The starting design was a nanobody of 118 residues, set against a DUF2625 domain-containing protein from Eubacteriales. All structures and binding effects described here were computed, and none was measured in a laboratory.

Target sequence: MWQQLLELFEKADRPIKISEGDYTRGVYEINEIGASPESVLGAVIVNSCGIVFDNWVFVIGQSSGNYGILNFSEKMNYDSNGLLVVATDIVGGVFALNMGRFAEDQGMVWYFAPDTLEWESLEMKYSGFIAWLTQGDLSGYYSSMKWTDWRKDAESVSFGEGILIYPYLWAKECNIETASKTVVPLSEILRKNDDFSKKFGY

Starting nanobody: EVQLVESGGGLVQAGGSLRLSCAASGSILSFAELRWYRQAPGKQRELVASIEMDGSTDYVDSVKGRFTISRDNAENTLYLQMNSLKPEDTAVYYCWDPVRLSPSGSYWGQGTQVTVSS

Computed backbone of the complex, before any changes:
Amino acid sequence: MWQQLLELFEKADRPIKISEGDYTRGVYEINEIGASPESVLGAVIVNSCGIVFDNWVFVIGQSSGNYGILNFSEKMNYDSNGLLVVATDIVGGVFALNMGRFAEDQGMVWYFAPDTLEWESLEMKYSGFIAWLTQGDLSGYYSSMKWTDWRKDAESVSFGEGILIYPYLWAKECNIETASKTVVPLSEILRKNDDFSKKFGY
Amino acid sequence: EVQLVESGGGLVQAGGSLRLSCAASGSILSFAELRWYRQAPGKQRELVASIEMDGSTDYVDSVKGRFTISRDNAENTLYLQMNSLKPEDTAVYYCWDPVRLSPSGSYWGQGTQVTVSS
Repeated sequence: MWQQLLELFEKADRPIKISEGDYTRGVYEINEIGASPESVLGAVIVNSCGIVFDNWVFVIGQSSGNYGILNFSEKMNYDSNGLLVVATDIVGGVFALNMGRFAEDQGMVWYFAPDTLEWESLEMKYSGFIAWLTQGDLSGYYSSMKWTDWRKDAESVSFGEGILIYPYLWAKECNIETASKTVVPLSEILRKNDDFSKKFGY
Repeated sequence: EVQLVESGGGLVQAGGSLRLSCAASGSILSFAELRWYRQAPGKQRELVASIEMDGSTDYVDSVKGRFTISRDNAENTLYLQMNSLKPEDTAVYYCWDPVRLSPSGSYWGQGTQVTVSS
């Protein structure tokens, strides 16, 4: 599986950055989540501490510090709500496998949109999600959340970080070109969005 | 960047058969779940069949036992063999892969028309 992924990544029209993982830790962690070693998800966790697509989407690998497949969902209370977080984006979007949180599209990838504070199904499994990150129209998908020279700002962002947009992306007064952009711990963005989502009844 | 082109549709009498093809460029076909959808006039697009990377298949109940989804990874081609066709199978048929996702949902090509006469 991993070699097929590497071949797919070689054909990508965007930068893909792989953080090398520890095989023994990765095998332990796929067993803890019940992922098959032959699956795409299993291969990503066994072989990496994470994969960055186009400097924008951060696919979660095996645990490294406070960020990883085992501890991220638990620490942020996603797993208690029937979600396994598999990726985040630089502006606080969350990609998670539906493990029971939603009635529809069980086992598929759902996206928490930071501009709407709502979850939506991507109607695809994890393997399709990785293929979409590699060759899909990310520029079109994210067009309303990117700004002029966003690549320059994104280059300074590491795993576990994000760019806090103020006024917030969900706010009526937000203009993405003029809004402030500050690199912060990703958890700060996610907590704020979760608090506002609950306040607005989402 | 990956392009999917549907073909093989046509006019057929009830009880007949058709084989739809979806040609793909690139290696995406061998990696991800692939699907056939259909959209009848005035109706919502519906999932017809899916095939996983490991060859596992799934079908909507109305076509089980009549339709067979398959893939040929060497030729980068997805197939839908449609047997025992019914007038209710009349629709435009679309192949789908995950790279078609856009802000408003999946982007759809032109598809291939299947018309089943009584």

Residues are numbered sequentially along each chain, without an antibody numbering scheme. The nanobody's CDR1 set Phe31 in a greasy patch between target helices, while CDR3 laid Leu101 against a second hydrophobic cluster around the target's Trp132. Between them, the binder's Arg35, Glu33 and Glu52 met a target loop bearing Glu123 and Lys125. Each round was built on, and compared with, the best design so far, called the incumbent.

Round 1 changed arginine 35 to aspartate and leucine 101 to phenylalanine. Arg35 had hydrogen-bonded to the backbone of the target's Glu123, and Leu101 had packed against its Leu122, Met124, Trp132 and Tyr141. Following these changes, the complex was predicted to be far less stable. Phe101 kept the same partners, but Asp35 found none. Aspartate is short, cannot donate arginine's hydrogen bond and brings negative charge toward a glutamate, making it the likelier culprit.

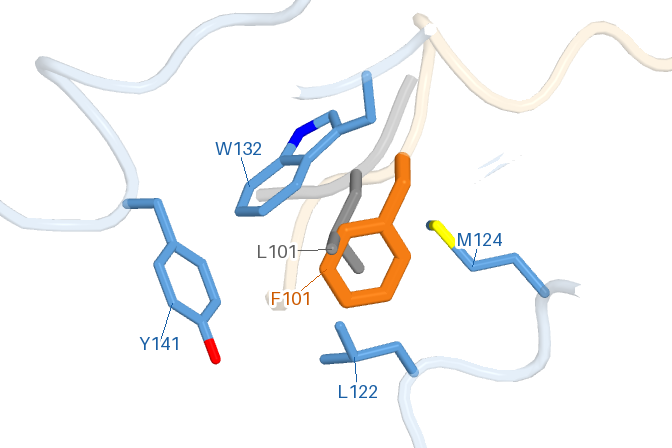
Leucine 101 to phenylalanine, with the old side chain in gray, the new in orange and the target's Leu122, Met124, Trp132 and Tyr141 in blue. These views use one predicted model apiece and draw its polar contacts as dashes; a bond that most other predictions lack is treated as absent in the text.

Round 2 changed serine 27 to aspartate, valine 99 to methionine and leucine 101 to serine. On the target, Ser27 had touched Lys11, Val99 had touched Gln135 and Gly136, and Leu101 had filled its cluster. Predicted affinity worsened. Asp27 gained a salt bridge to Lys11 and Met99 kept only Gln135, while Ser101 traded its packing for a backbone hydrogen bond to Trp132. The new polar links probably could not repay the lost hydrophobic burial.

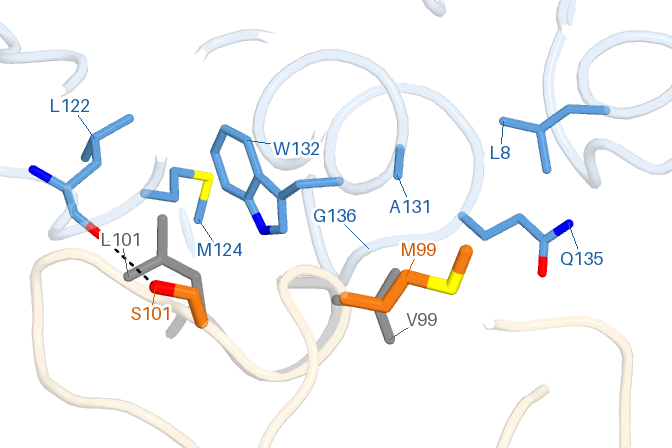
Valine 99 to methionine and leucine 101 to serine, with target residues including Met124, Trp132 and Gln135.

Round 3 changed glutamate 52 to tyrosine and tryptophan 96 to arginine. Glu52 had formed a salt bridge with the target's Lys125, and Trp96 had rested on its Met124. With these introduced, binding was expected to weaken sharply. No reliable bound arrangement emerged. Removing an acid and adding a base near a lysine could be unfavorable, though neither change was tested alone.

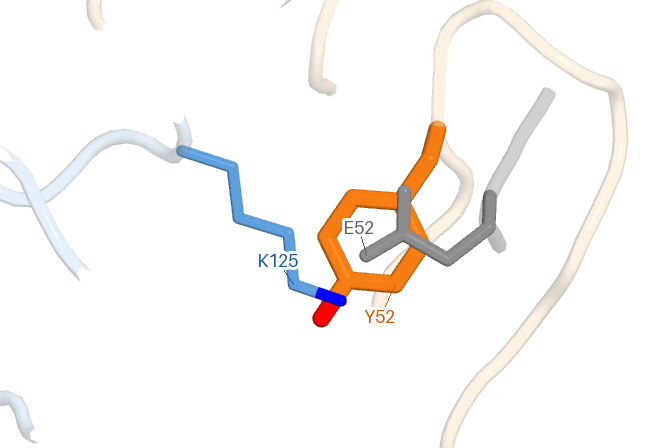
Glutamate 52 to tyrosine, shown with the target's Lys125.

Round 4 changed phenylalanine 31 to isoleucine and valine 99 to proline. Phe31 had contacted the target's Leu5, Leu8, Val40, Ser127, Ile130 and Ala131, and Val99 its Gln135 and Gly136. Modelled engagement of the target waned. Ile31 reached only Leu5, Leu8 and Ala131, Pro99 merely grazed the surface, and the binder's Leu101 lost some packing. A smaller side chain may have underfilled the patch, and proline may have constrained CDR3.

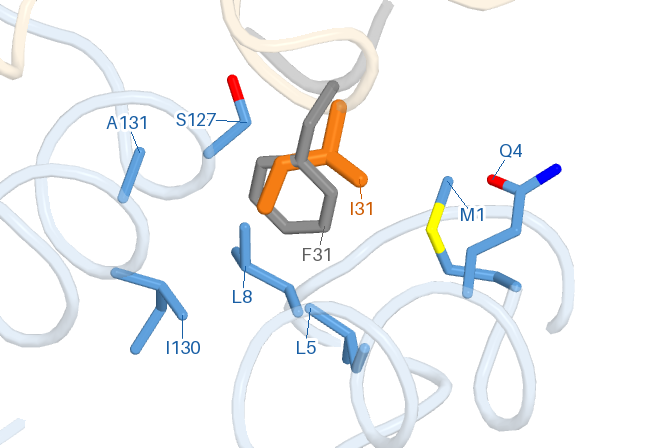
Phenylalanine 31 to isoleucine, with target residues including Leu5, Leu8 and Ala131.

Round 5 changed phenylalanine 31 to methionine and proline 98 to arginine. Phe31 had occupied the helical patch, and Pro98 had lain against the target's Met124 and Gly128. The pair was a large setback for predicted binding. The variant could not be placed on the target with confidence. Plausibly, a long charged chain suited proline's close quarters poorly, and flexible methionine was a weak substitute for a flat ring.

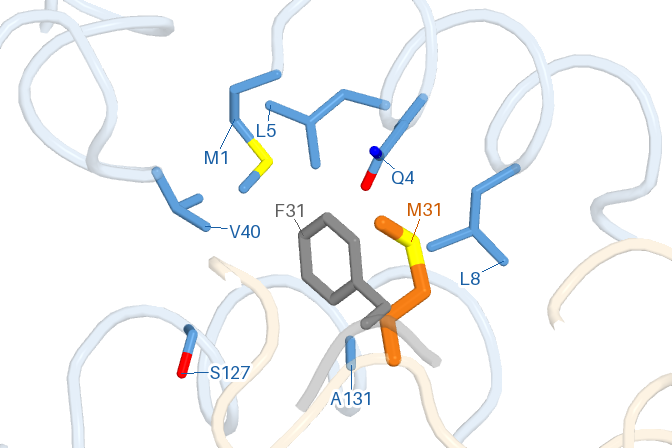
Phenylalanine 31 to methionine, with target residues including Leu5, Leu8 and Val40.

Round 6 changed tryptophan 96, which rested on the target's Met124, to tyrosine. The variant's computed affinity was higher than the incumbent's, and it became the new incumbent. Tyr96 hydrogen-bonded to the backbone of the target's Glu123. The binder's Tyr107 also gained a hydrogen bond to the Leu122 backbone and packed on Met124, although a few contacts elsewhere lapsed. The slimmer ring may have let this region settle more closely against the target loop.

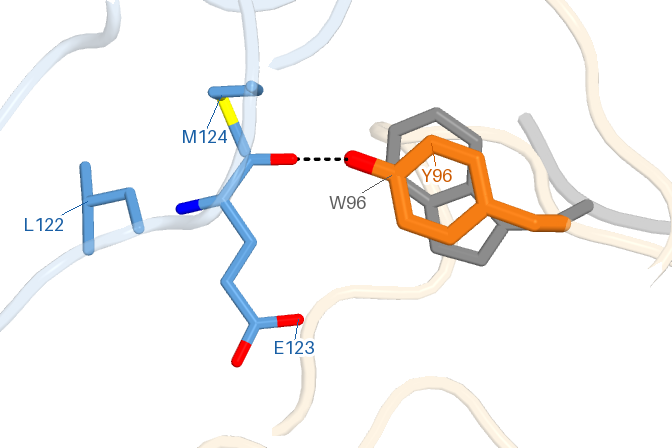
Tryptophan 96 to tyrosine, beside the target's Leu122, Glu123 and Met124.

Round 7 changed phenylalanine 31 to tryptophan, tyrosine 96 to lysine and proline 98 to leucine. Phe31 had been touching the target's Met1, Gln4, Leu5, Leu8 and Val40, Tyr96 its Glu123 backbone, and Pro98 its Met124 and Gly128. The resulting complex was predicted to be much less stable. Trp31 kept only Leu8, Lys96 had no lasting partner and Leu98 made only glancing contact. The binder's Glu33 and Arg35 also lost hold of the target loop, suggesting a broad misfit.

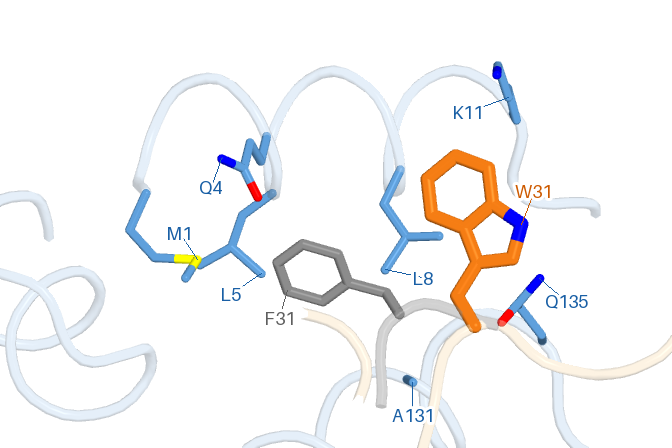
Phenylalanine 31 to tryptophan, with target residues including Met1, Leu5 and Leu8.

Round 8 changed arginine 35 to serine, glutamate 52 to leucine and proline 103 to lysine. These had engaged, respectively, the target's Glu123 backbone, Lys125 and Gly140. Predicted affinity fell steeply. Modelling gave no trustworthy complex to inspect, but serine lacks arginine's reach and leucine cannot form a salt bridge, so two polar links were probably lost together.

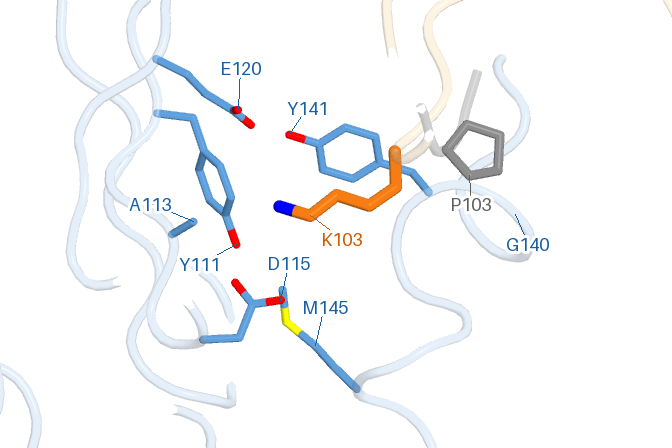
Proline 103 to lysine, with target residues including Glu120, Gly140 and Tyr141.

Round 9 changed leucine 101 to valine. In the incumbent, this leucine packed against the target's Met124, Trp132 and Tyr141. With valine in its place, binding was expected to weaken. Val101 made no persistent contact, and the nanobody shifted, carrying its Phe31 toward the target's Ile130, Ala131 and Thr134. Hydrophobicity alone appeared insufficient: valine, one carbon shorter, probably could not reach into the cluster.

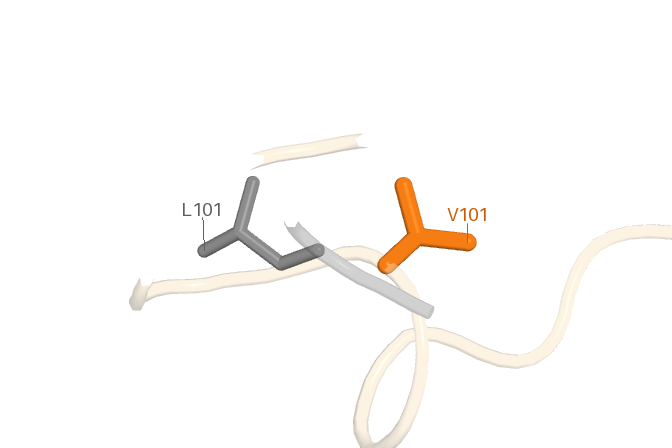
Leucine 101 to valine, with the old binder laid onto the new pose and no target residue near enough to draw.

Round 10 changed isoleucine 28 to valine and tyrosine 96 to phenylalanine. Ile28 had packed on the target's Gln135, and Tyr96 had bonded to its Glu123 backbone. Modelled engagement intensified, and this variant took over as incumbent. Both new residues only brushed those partners, while the binder's Met53 gained the target's Val40. The contacts hardly explain the gain, but the tyrosine's hydrogen bond was evidently dispensable here.

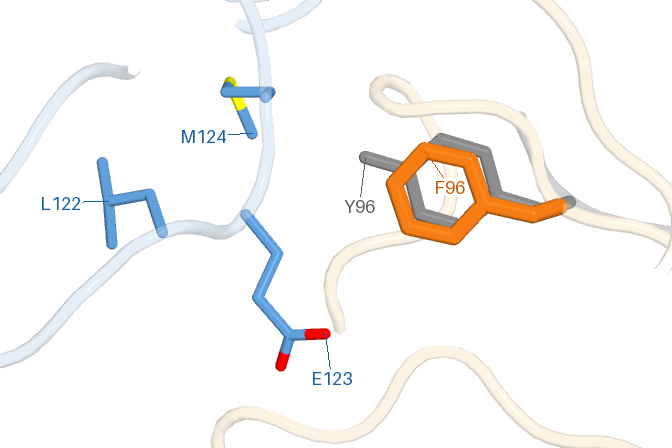
Tyrosine 96 to phenylalanine, beside the target's Leu122, Glu123 and Met124.

Round 11 changed methionine 53, which packed against the target's Met1 and Val40, to leucine. This was roughly neutral for predicted binding, and the incumbent stayed. Leu53 touched Met1, Val40 and Ser127 only lightly, suggesting that close packing by this side chain contributed little.

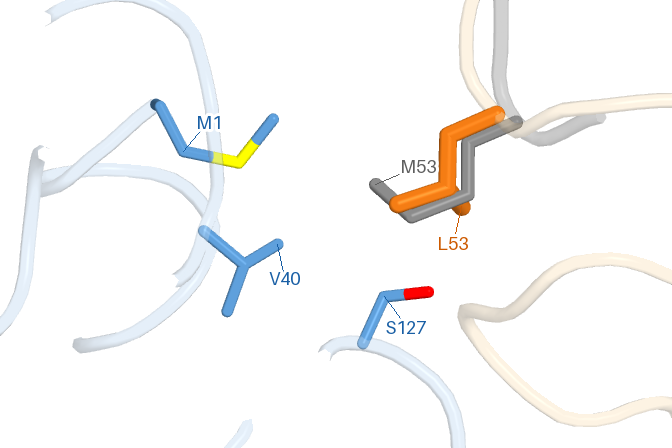
Methionine 53 to leucine, near the target's Met1, Val40 and Ser127.

Round 12 changed phenylalanine 31 to glutamine, glutamate 33 to leucine and phenylalanine 96 to aspartate. Phe31 had packed on the target's Met1, Gln4, Leu5 and Leu8, Glu33 had formed a salt bridge with its Lys125, and Phe96 had skimmed its Glu123. Computed affinity was far lower than the incumbent's. No dependable binding geometry was found. Each change looked mismatched, putting a polar group in a greasy patch, a hydrocarbon beside a lysine and an acid beside an acid.

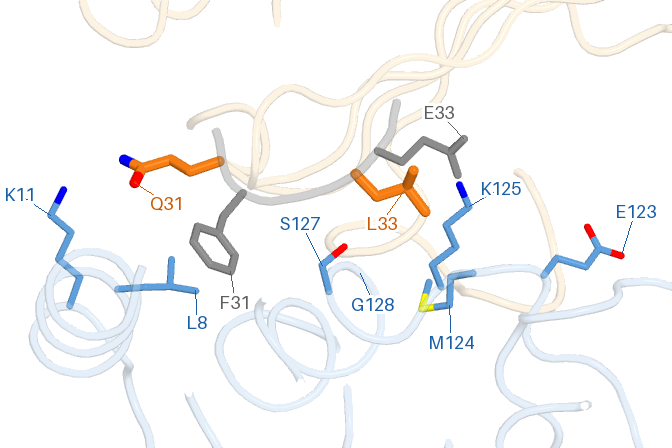
Phenylalanine 31 to glutamine and glutamate 33 to leucine, with target residues including Leu8, Glu123 and Lys125.

Round 13 changed valine 28 back to isoleucine and arginine 100 to leucine. Val28 had grazed the target's Gln135, and Arg100 had no regular partner. Following these changes, the complex was predicted to be less stable. Ile28 likewise only grazed Gln135, and Leu100 stayed unengaged, so the contacts offered no explanation.

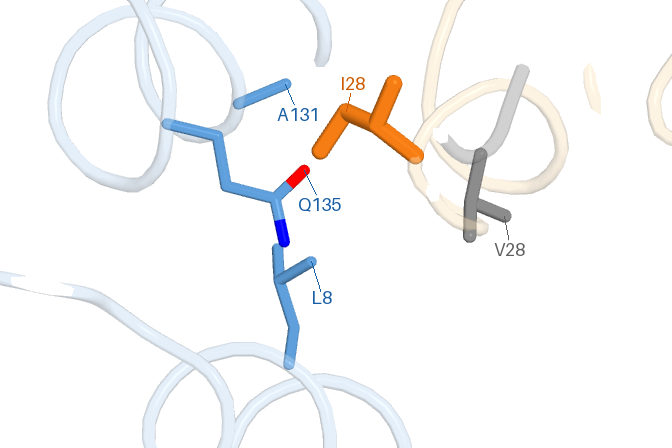
Valine 28 to isoleucine, near the target's Leu8, Ala131 and Gln135.

Round 14 changed phenylalanine 31, seated on the target's Met1, Gln4, Leu5 and Leu8, to tyrosine. Predicted affinity worsened. Tyr31 retained only Leu8, and a new hydrogen bond from the binder's Glu52 to the target's Ser127 did not compensate. The added hydroxyl was probably awkward to accommodate among hydrophobic side chains.

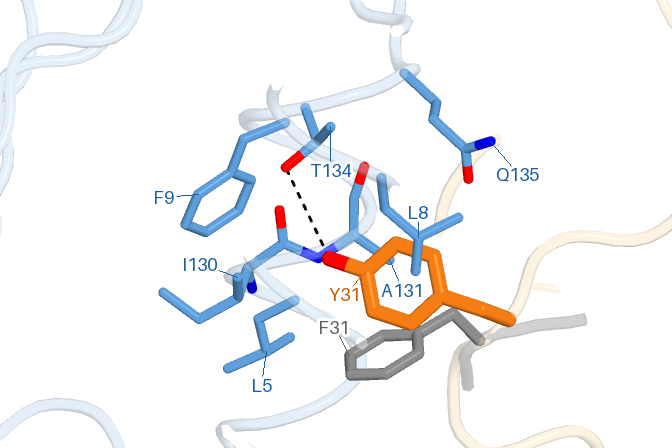
Phenylalanine 31 to tyrosine, with target residues including Leu5, Leu8 and Ile130.

Round 15 changed alanine 32 to glycine, phenylalanine 96 to tyrosine and arginine 100 to leucine. Ala32 had lightly touched the target's Ser127, Gly128 and Ala131, Phe96 had skimmed its Glu123, and Arg100 had been free. With these introduced, binding was expected to improve, and the variant became the incumbent. Gly32 kept the same light contacts, Tyr96 regained the Glu123 backbone bond and Leu100 remained free. The binder's Phe31 gained packing on the target's Thr134 and Gln135 and a backbone hydrogen bond to the latter, while Glu52 lost its salt bridge. Glycine may have let CDR1 settle differently, but no single change could be credited.

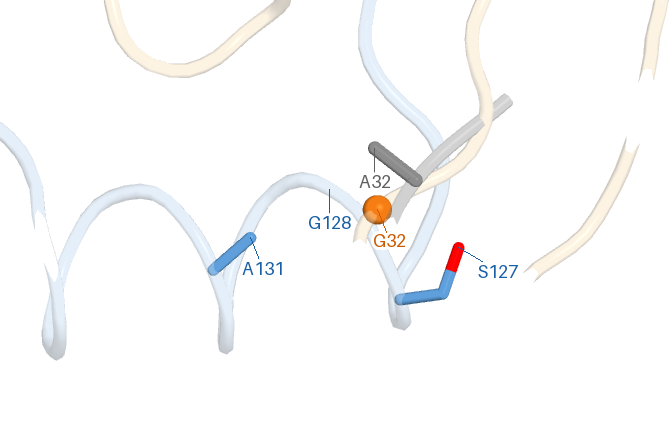
Alanine 32 to glycine, against the target's Ser127, Gly128 and Ala131.

Round 16 changed serine 102, which just reached the target's Tyr141, to histidine. Modelled engagement waned. His102 packed on the target's Met124, Trp132 and Tyr141, but the binder's Tyr96 lost its hydrogen bond and Phe31 lost the target's Leu5. The ring probably crowded the site served by Leu101, gaining contacts at its neighbors' expense.

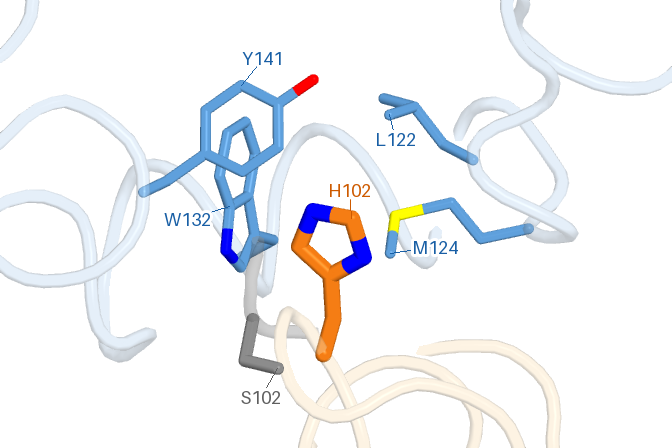
Serine 102 to histidine, with the target's Leu122, Met124, Trp132 and Tyr141.

Round 17 changed arginine 35 to glutamine and leucine 101 to alanine. Arg35 had held the target's Glu123 backbone, and Leu101 its Leu122, Met124, Trp132 and Tyr141. Together they were a severe setback for predicted binding. Neither replacement kept a stable contact, and the binder's Glu33 and Tyr96 lost hydrogen bonds too. Both new side chains were probably too short to do the old jobs.

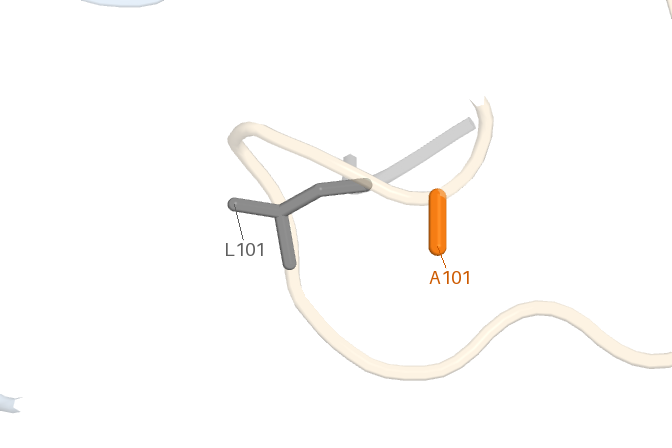
Leucine 101 to alanine, with the old binder laid onto the new pose and no target residue within drawing range.

The best design was the one from round 15, predicted to bind far better than the start, with a confidently modelled interface. It carried four changes: isoleucine 28 to valine, alanine 32 to glycine, tryptophan 96 to tyrosine and arginine 100 to leucine.

Final nanobody: EVQLVESGGGLVQAGGSLRLSCAASGSVLSFGELRWYRQAPGKQRELVASIEMDGSTDYVDSVKGRFTISRDNAENTLYLQMNSLKPEDTAVYYCYDPVLLSPSGSYWGQGTQVTVSS

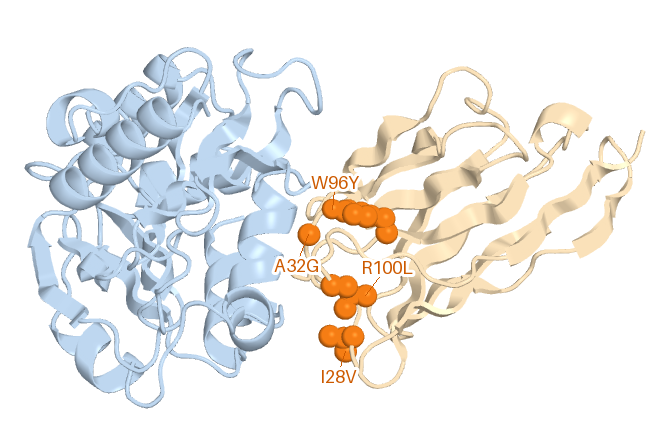
The whole final complex, with the target in pale blue, the binder in pale orange and the side chains that differ from the start as orange spheres.

The predictions favor a binder with two hydrophobic anchors. Position 31 suits phenylalanine, lying among the target's Leu5, Leu8, Ile130 and Ala131, where even tyrosine did worse. Position 101 suits leucine, long enough to reach the target's Met124, Trp132 and Tyr141. Between the anchors, the predictions favor the binder's Arg35 bonding to the Glu123 backbone, Glu33 pairing with Lys125, Glu52 within reach of Lys125 or Ser127, and compact Pro98 over Gly128, although these were only ever replaced alongside other changes. Position 96 suits tyrosine or phenylalanine, and small residues at 28 and 32 accompanied gains, while 53 tolerated leucine. The predictions argue against shortening 35 or 101, placing a charge at 96 or 98, and adding bulk at 102, where extra contacts came with a poorer overall fit.